Researcher: The target is a MOSC domain-containing protein: MIPTLTLLASDTVQLLTRSPAHNFFGHHGGPAGEAAVEVVDALECIAGRGVRGDRFFDYRPDYKGQITFFALETFVQLQRELGSPLARPEATRRNVFTRGIDLASLVGSEFELQGVRFFGTEECRPCYWMDQALGPGANDWLRGRGGLRARILSDGWLRQ

The starting design is a 64-residue minibinder: QFEDLDNLAKNYLKQEDTTQAKTFLKLADIYIEAADEITEDQDKWFRKQVKGLLKEVREFEASQ

This is the structural model for those sequences.
């Protein structure tokens, strides 16, 4: 295989989170749309399966969203334009928050970050909770700016 | 916007939540880089506040 590989700097990773449960039918005894999000120092990436301990781990074969990425620059812009400086990045429920990379440019491309290889599959569309999680207008604002979904191509760890 | 982010980081440190303190310091740093309406003097002052508070967070973490 001839790699066409974009190599990202290790400090592209700024913040790591995982969400162990889906917010469907109030699964963890809370109201629908409320589930814990864990800010973590490291994420275990398992090729073809996802992020261990995340809600999409082993979700289905060839799932396009085994891991998700979101640019902190986009988040700062969201806070400014919505007037919501109290919103937290982890409320987007994306796994990897980045700095210094245009995530949209990675759609359809293989890339490597901290020794782990990924394939960018598509834009990560905002979910219907975004207004509740980030403030009024967030869902509409995030259309076209929702981050990147990817498949994991090799085992490894991402670290803050 | 900067003052809000800086104050949140300070408040999280006061609560000993260094993870969230660092999150809001990263957002503040990105704000400074992206801001198109801050003066050179404001930029310098904002960066000094972020650097100082990050040092406090790291010192707290090392003491644990």
């Amino acid at each position: 295989m001839i790699p066409t590989l974009t190599l990202l700097a290790s400090d592209t990773v700024q913040l790591l989170t995982r969400s162990p449960a889906h917010n469907f039918f109030g699964h963890h005894g809370g109201p629908a749309g409320e589930a814990a999000v864990e800010v973590v120092d490291a994420l275990e990436c398992i090729a073809g399966r996802g992020v261990r301990g995340d809600r999409f781990f082993d979700y289905r074969p060839d799932y396009k969203g085994q891991i998700t990425f979101f640019a902190l620059e986009t988040f700062v812009q969201l806070q400014r334009e919505l007037g919501s400086p109290l919103a937290r990045p982890e409320a987007t429920r994306r796994n990897v928050f980045t700095r210094g990379i245009d995530l949209a440019s990675l759609v359809g491309s293989e890339f490597e970050l901290q020794g782990v290889r990924f394939f960018g599959t598509e834009e990560c569309r905002p979910c219907y909770w975004m207004d509740q999680a980030l403030g009024p207008g967030a869902n509409d604002w995030l259309r076209g700016r929702g981050g990147l979904r990817a498949r994991i191509l090799s085992d490894g760890w991402l670290r803050q | 916007q900067f003052e809000d982010l800086d104050n949140l980081a300070k408040n999280y440190l006061k609560q000993e939540d260094t993870t969230q303190a660092k999150t809001f310091l990263k957002l503040a740093d990105i704000y400074i880089e992206a801001a198109d309406e801050i003066t050179e003097d404001q930029d310098k002052w904002f960066r000094k506040q972020v650097k100082g508070l990050l040092k406090e967070v790291r010192e707290f973490e090392a003491s644990q």

How does it sit on the target?

Modeller: Mainly through its second helix. Binder Leu27 and Ile30 cover a hydrophobic patch formed by target Leu72, Phe75, Val76 and Pro89, while binder Asp29 and Glu33 form salt bridges with target Arg99. All structures and binding effects here are computed predictions, not laboratory measurements.

Researcher: Binder Phe24 rests against target Arg88. What is the expected effect of F24W?

Modeller: It should enhance binding. Tryptophan keeps that contact and reaches target Leu86, so its larger ring probably buries more nonpolar surface. This variant becomes the parent, the design that further mutations build on and are compared with.

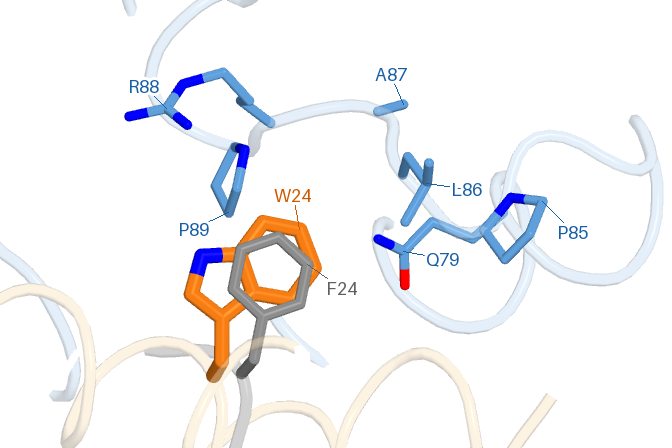
F24W, with the old side chain gray, the new one orange, and target residues including Leu86 and Arg88 blue. In every panel, a dashed line is a polar contact in that particular model; some don't hold up in repeat predictions, and the text doesn't count them.

Researcher: Binder Thr23 now touches target Leu15 and Pro89. Will the target be bound less tightly after T23I?

Modeller: No, more tightly, by prediction. Isoleucine adds target Val39 to those contacts, and likely suits these nonpolar neighbours better than threonine's hydroxyl. The mutation is kept.

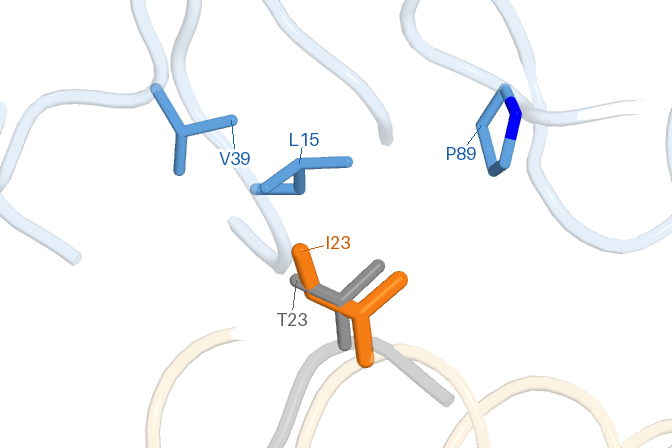
T23I beside target Leu15, Val39 and Pro89.

Researcher: Binder Gln1 lies against target Arg80. What does Q1Y mean for binding?

Modeller: Reduced binding is predicted, so the parent stays. Tyrosine touches target Val76, Gln79 and Arg80 and hydrogen-bonds to Gln79, but binder Tyr31 shifts from target Val76 to Arg80. That rearrangement may cost more than the new contacts provide.

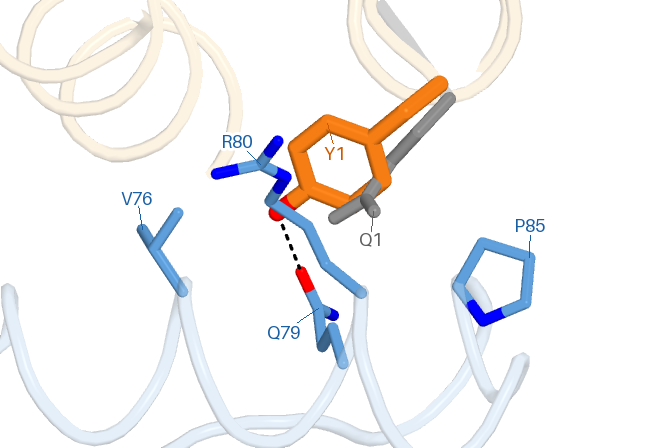
Q1Y near target Val76, Gln79 and Arg80.

Researcher: Binder Leu27 sits on target Phe75, Val76 and Pro89, and binder Glu33 pairs with target Arg99. How does L27P with E33R compare with the parent?

Modeller: It probably underperforms by a wide margin, and no reliable binding arrangement emerges. Proline could disrupt the main helix and arginine could repel target Arg99, but their effects cannot be separated.

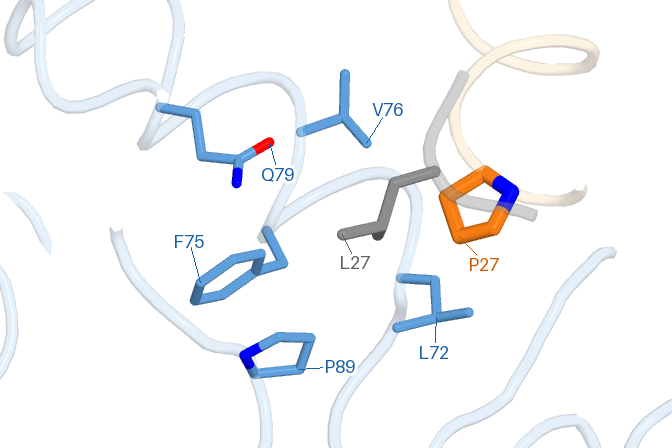
L27P laid onto the parent's pose, near target Phe75, Val76 and Pro89.

Researcher: Leu8, in the binder's first helix, touches target Leu86. Which way does binding move with L8P?

Modeller: Downward, in the prediction. Proline still meets target Leu86, but binder Asp4 loses target Pro85, and binder Trp24 loses target Leu86 and Arg88. Proline likely distorts the first helix and unsettles its neighbours.

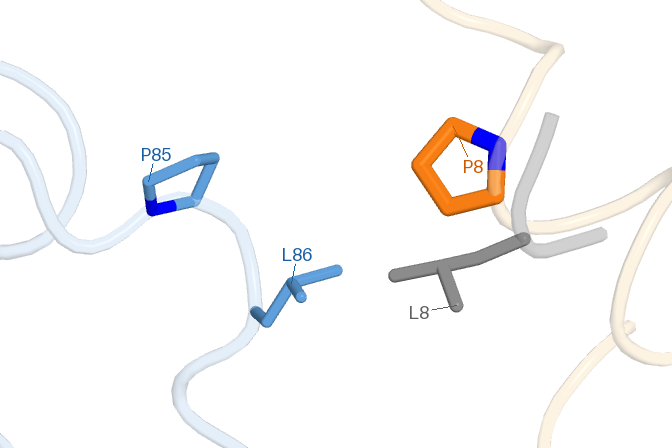
L8P beside target Pro85 and Leu86.

Researcher: Would E33Y, replacing the binder glutamate that pairs with target Arg99, destabilise the complex?

Modeller: No, predicted stability stays about the same. Tyrosine lies against target Glu73 and Arg99, perhaps offsetting the lost salt bridge, while binder Trp24 loses target Arg88. The parent keeps Glu33.

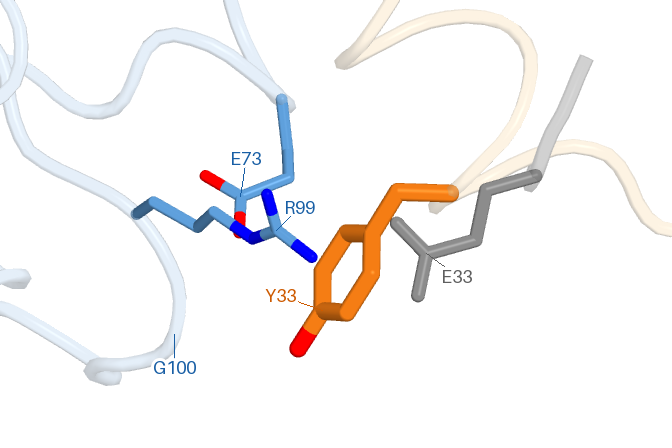
E33Y beside target Glu73 and Arg99.

Researcher: Binder Ile30 touches target Leu72, Glu73, Val76 and Arg99, while binder Ala34 has no consistent partner. What should I expect from I30V with A34I?

Modeller: Enhanced binding is expected, and both are carried forward. Valine keeps the same partners, the new isoleucine reaches target Glu73, Val76 and Gln77, and binder Tyr31 gains target Arg80. The wider packing may outweigh binder Trp24 losing target Arg88 and binder Glu33 nearing the like-charged target Glu73. Neither mutation can be credited alone.

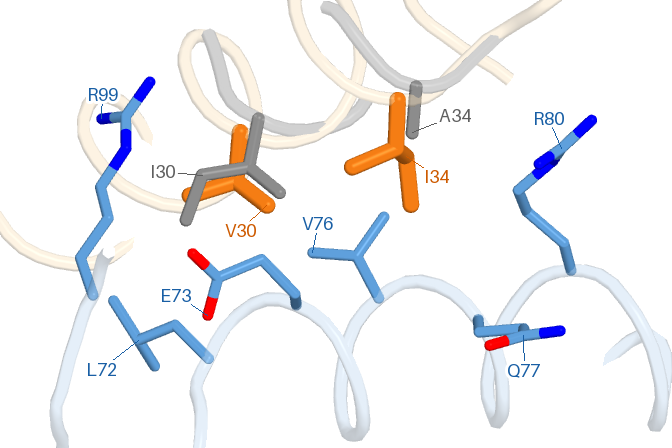
I30V and A34I among target Leu72, Glu73, Val76, Gln77 and Arg99.

Researcher: L27Y replaces the binder leucine on target Phe75, Val76 and Pro89. Is the target held less tightly?

Modeller: Yes, far less tightly in the prediction, with no dependable placement of the binder. Tyrosine is probably too bulky here, and its hydroxyl may be costly to bury.

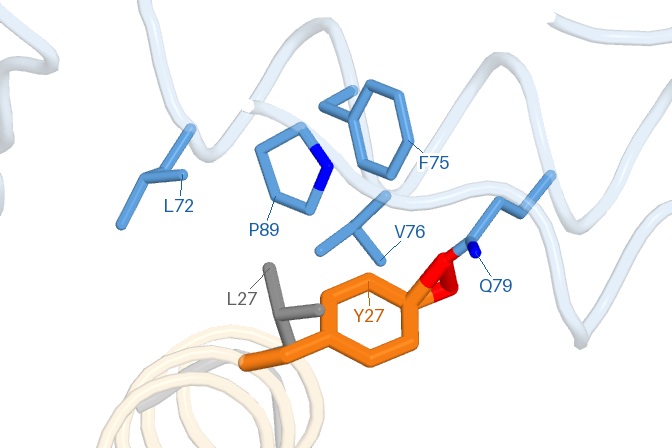
L27Y near target Phe75, Val76 and Pro89.

Researcher: Binder Gln20 hydrogen-bonds to target Arg88 and Glu90. What is the consequence of Q20Y?

Modeller: Reduced predicted binding. Tyrosine contacts both, along with target Val39, but hydrogen-bonds only to Glu90. Glutamine's amide can both donate and accept hydrogen bonds, and seems better placed to link the two charged residues.

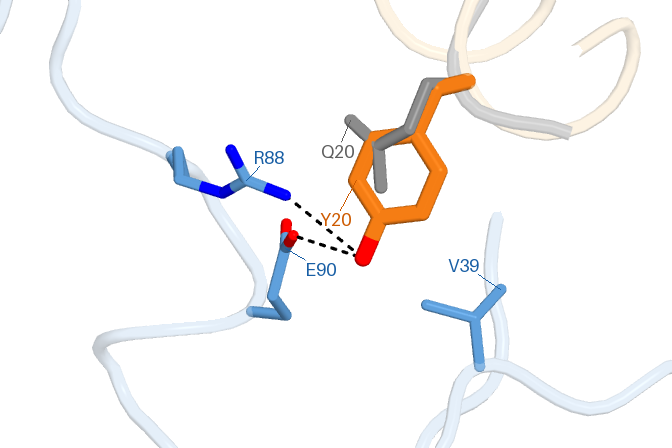
Q20Y beside target Val39, Arg88 and Glu90.

Researcher: Leu54, in the binder's third helix, makes no lasting target contact. How does L54R compare?

Modeller: It probably matches the parent, which is retained. Arginine finds no regular partner on the target either, which likely explains the indifference.

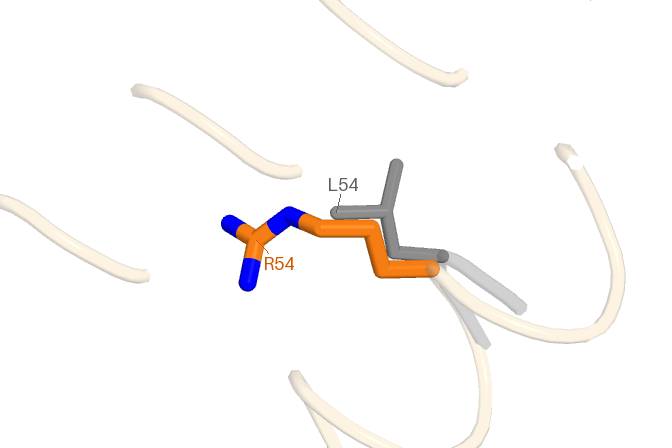
L54R, with no target residue close enough to draw.

Researcher: Binder Val30 meets target Leu72, Glu73, Val76 and Arg99. In which direction does V30L take binding?

Modeller: Downward: modelled binding deteriorates. Leucine has the same partners, but binder Leu27 trades target Phe75 for Leu72, and binder Lys26 loses its hydrogen bond to the backbone of target Gln14. Its shape may nudge the helix in a way that valine and isoleucine, which branch nearer the backbone, do not.

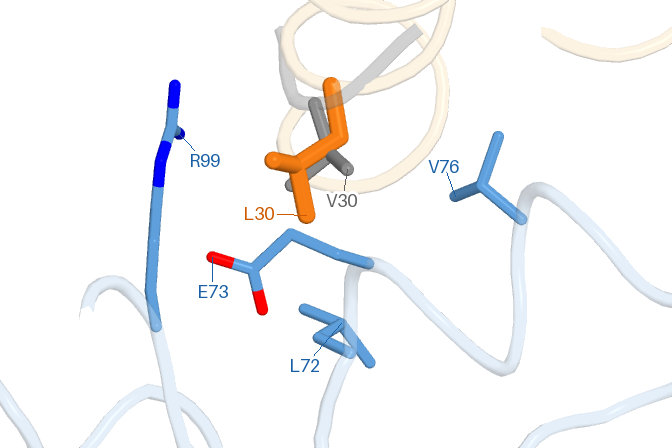
V30L among target Leu72, Glu73, Val76 and Arg99.

Researcher: Would L27N, at the binder's contact with target Phe75, Val76 and Pro89, destabilise the complex?

Modeller: Yes, severe destabilisation is predicted, and the binder has no convincing docked position. Asparagine is near leucine in size but polar, suggesting that this patch needs hydrophobicity as well as fit.

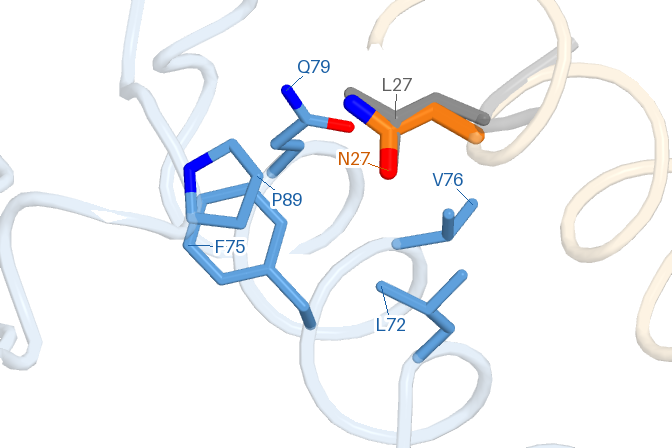
L27N laid onto the parent's pose, near target Phe75, Val76 and Pro89.

Researcher: Binder Gln1 still lies against target Arg80. What effect is expected from Q1M?

Modeller: It is expected to enhance binding, and this variant becomes the parent. Methionine only grazes target Pro85, while binder Trp24 regains target Arg88 and binder Ile23 loses target Pro89. These contacts do not clearly explain the gain.

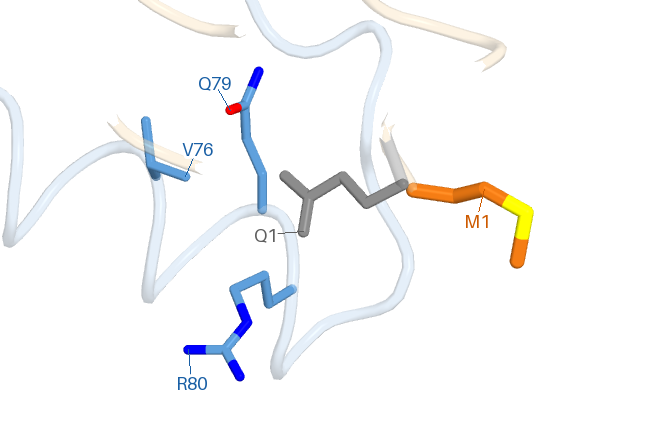
Q1M with target Val76, Gln79 and Arg80.

Researcher: Binder Lys26 hydrogen-bonds to the backbone of target Gln14. Will K26E loosen binding?

Modeller: Yes, looser binding is predicted. Glutamate touches target Gln14 and forms a salt bridge with target Arg99, but the hydrogen bond goes and binder Leu27 loses target Phe75. Lysine's ability to donate to a backbone carbonyl may matter more than another acid near that arginine.

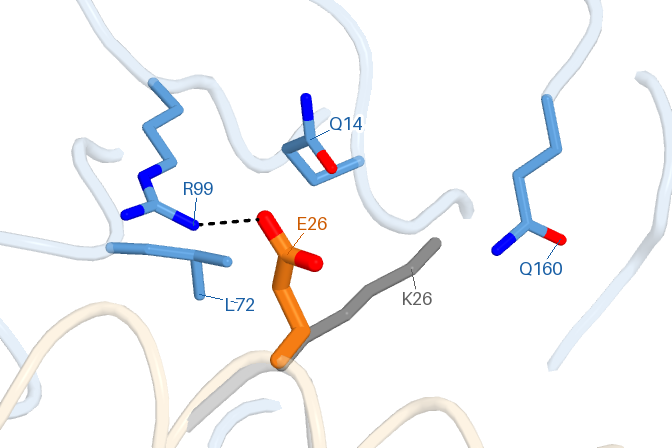
K26E near target Gln14 and Arg99.

Researcher: Binder Ile23 contacts target Leu15 and Val39. How would you summarise I23F?

Modeller: Greatly reduced predicted binding. Phenylalanine touches target Leu15 and Pro89 but not Val39. Binder Gln20 also loses its bond to target Glu90, and binder Leu27 loses target Phe75. The ring is probably too large to let the helix seat properly.

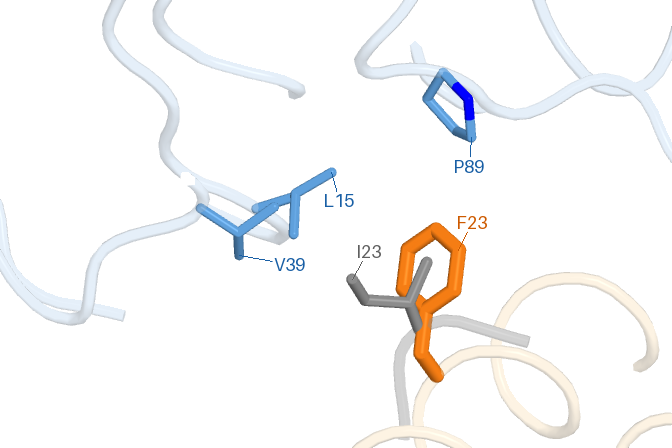
I23F beside target Leu15, Val39 and Pro89.

Researcher: Binder Leu27 covers target Phe75, Val76 and Pro89, and binder Asp36 forms a salt bridge with target Arg80. How does L27S with D36L fare against the parent?

Modeller: It probably falls far short. The binder sits differently, with serine hydrogen-bonding to target Glu90 and the new leucine lacking a stable target contact. Losing the hydrophobic anchor, the salt bridge or both could be responsible.

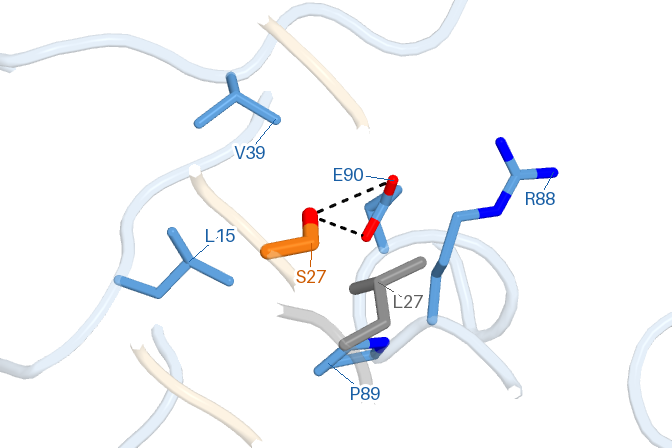
L27S, with the parent laid onto the new pose, near target Arg88, Pro89 and Glu90.

Researcher: Binder Met1 just brushes target Pro85. Which way does binding go with M1I?

Modeller: Downward, as modelled, so methionine stays. Isoleucine rests against target Arg80 and Pro85, and that fuller contact leaves the decline unexplained.

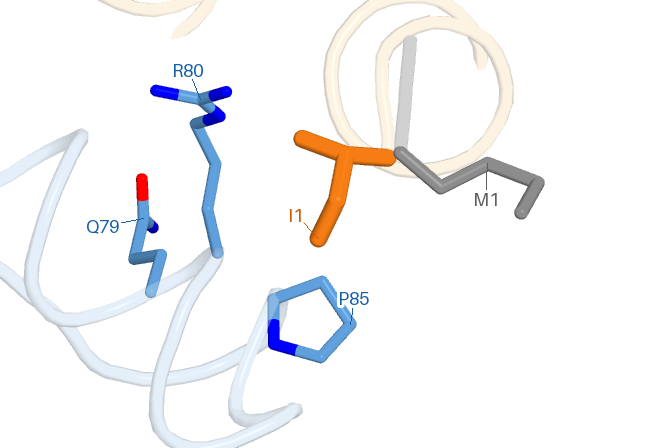
M1I near target Gln79, Arg80 and Pro85.

Researcher: Which design is best overall?

Modeller: The one carrying Q1M, T23I, F24W, I30V and A34I. It is predicted to bind far better than the start, with a confidently modelled interface. Its sequence is: MFEDLDNLAKNYLKQEDTTQAKIWLKLADVYIEIADEITEDQDKWFRKQVKGLLKEVREFEASQ

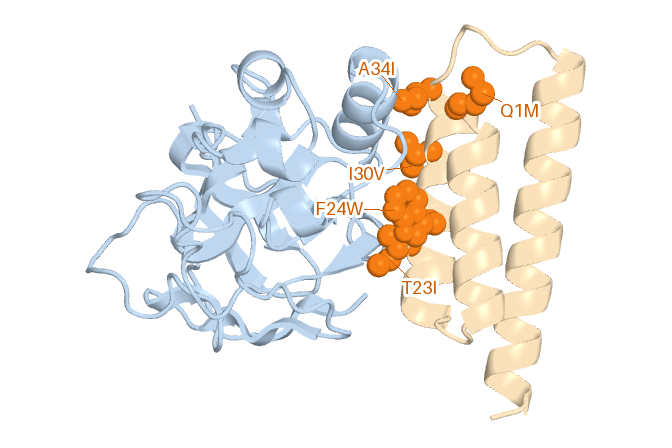
The final complex, with the target pale blue, the binder pale orange and side chains that differ from the start as orange spheres.

Researcher: What does this target want from a binder?

Modeller: The predictions favor a helix with closely fitted hydrophobic side chains. At its centre is binder Leu27, on target Phe75, Val76 and Pro89; every variant replacing it fares far worse. Around it, the binder does best with Ile23 against target Leu15 and Val39, a large Trp24 over target Leu86 and Arg88, and Val30 paired with Ile34 along the target helix bearing Glu73 and Val76.

At the edges, they favor polar partners: binder Gln20 for target Arg88 and Glu90, and binder Lys26 for the backbone of target Gln14. Binder Asp29 and Glu33 pair with target Arg99, and binder Asp36 and Glu37 with target Arg80, though tyrosine serves about equally at position 33 and the other acids are not varied alone. Methionine is preferred at binder position 1, for unclear reasons.

They disfavor proline in the binder's contacting helices, an aromatic ring at position 23 or 27, a polar side chain at 27 and leucine at 30. Extra contacts are no guarantee of better predicted binding, especially when they displace an existing hydrogen bond.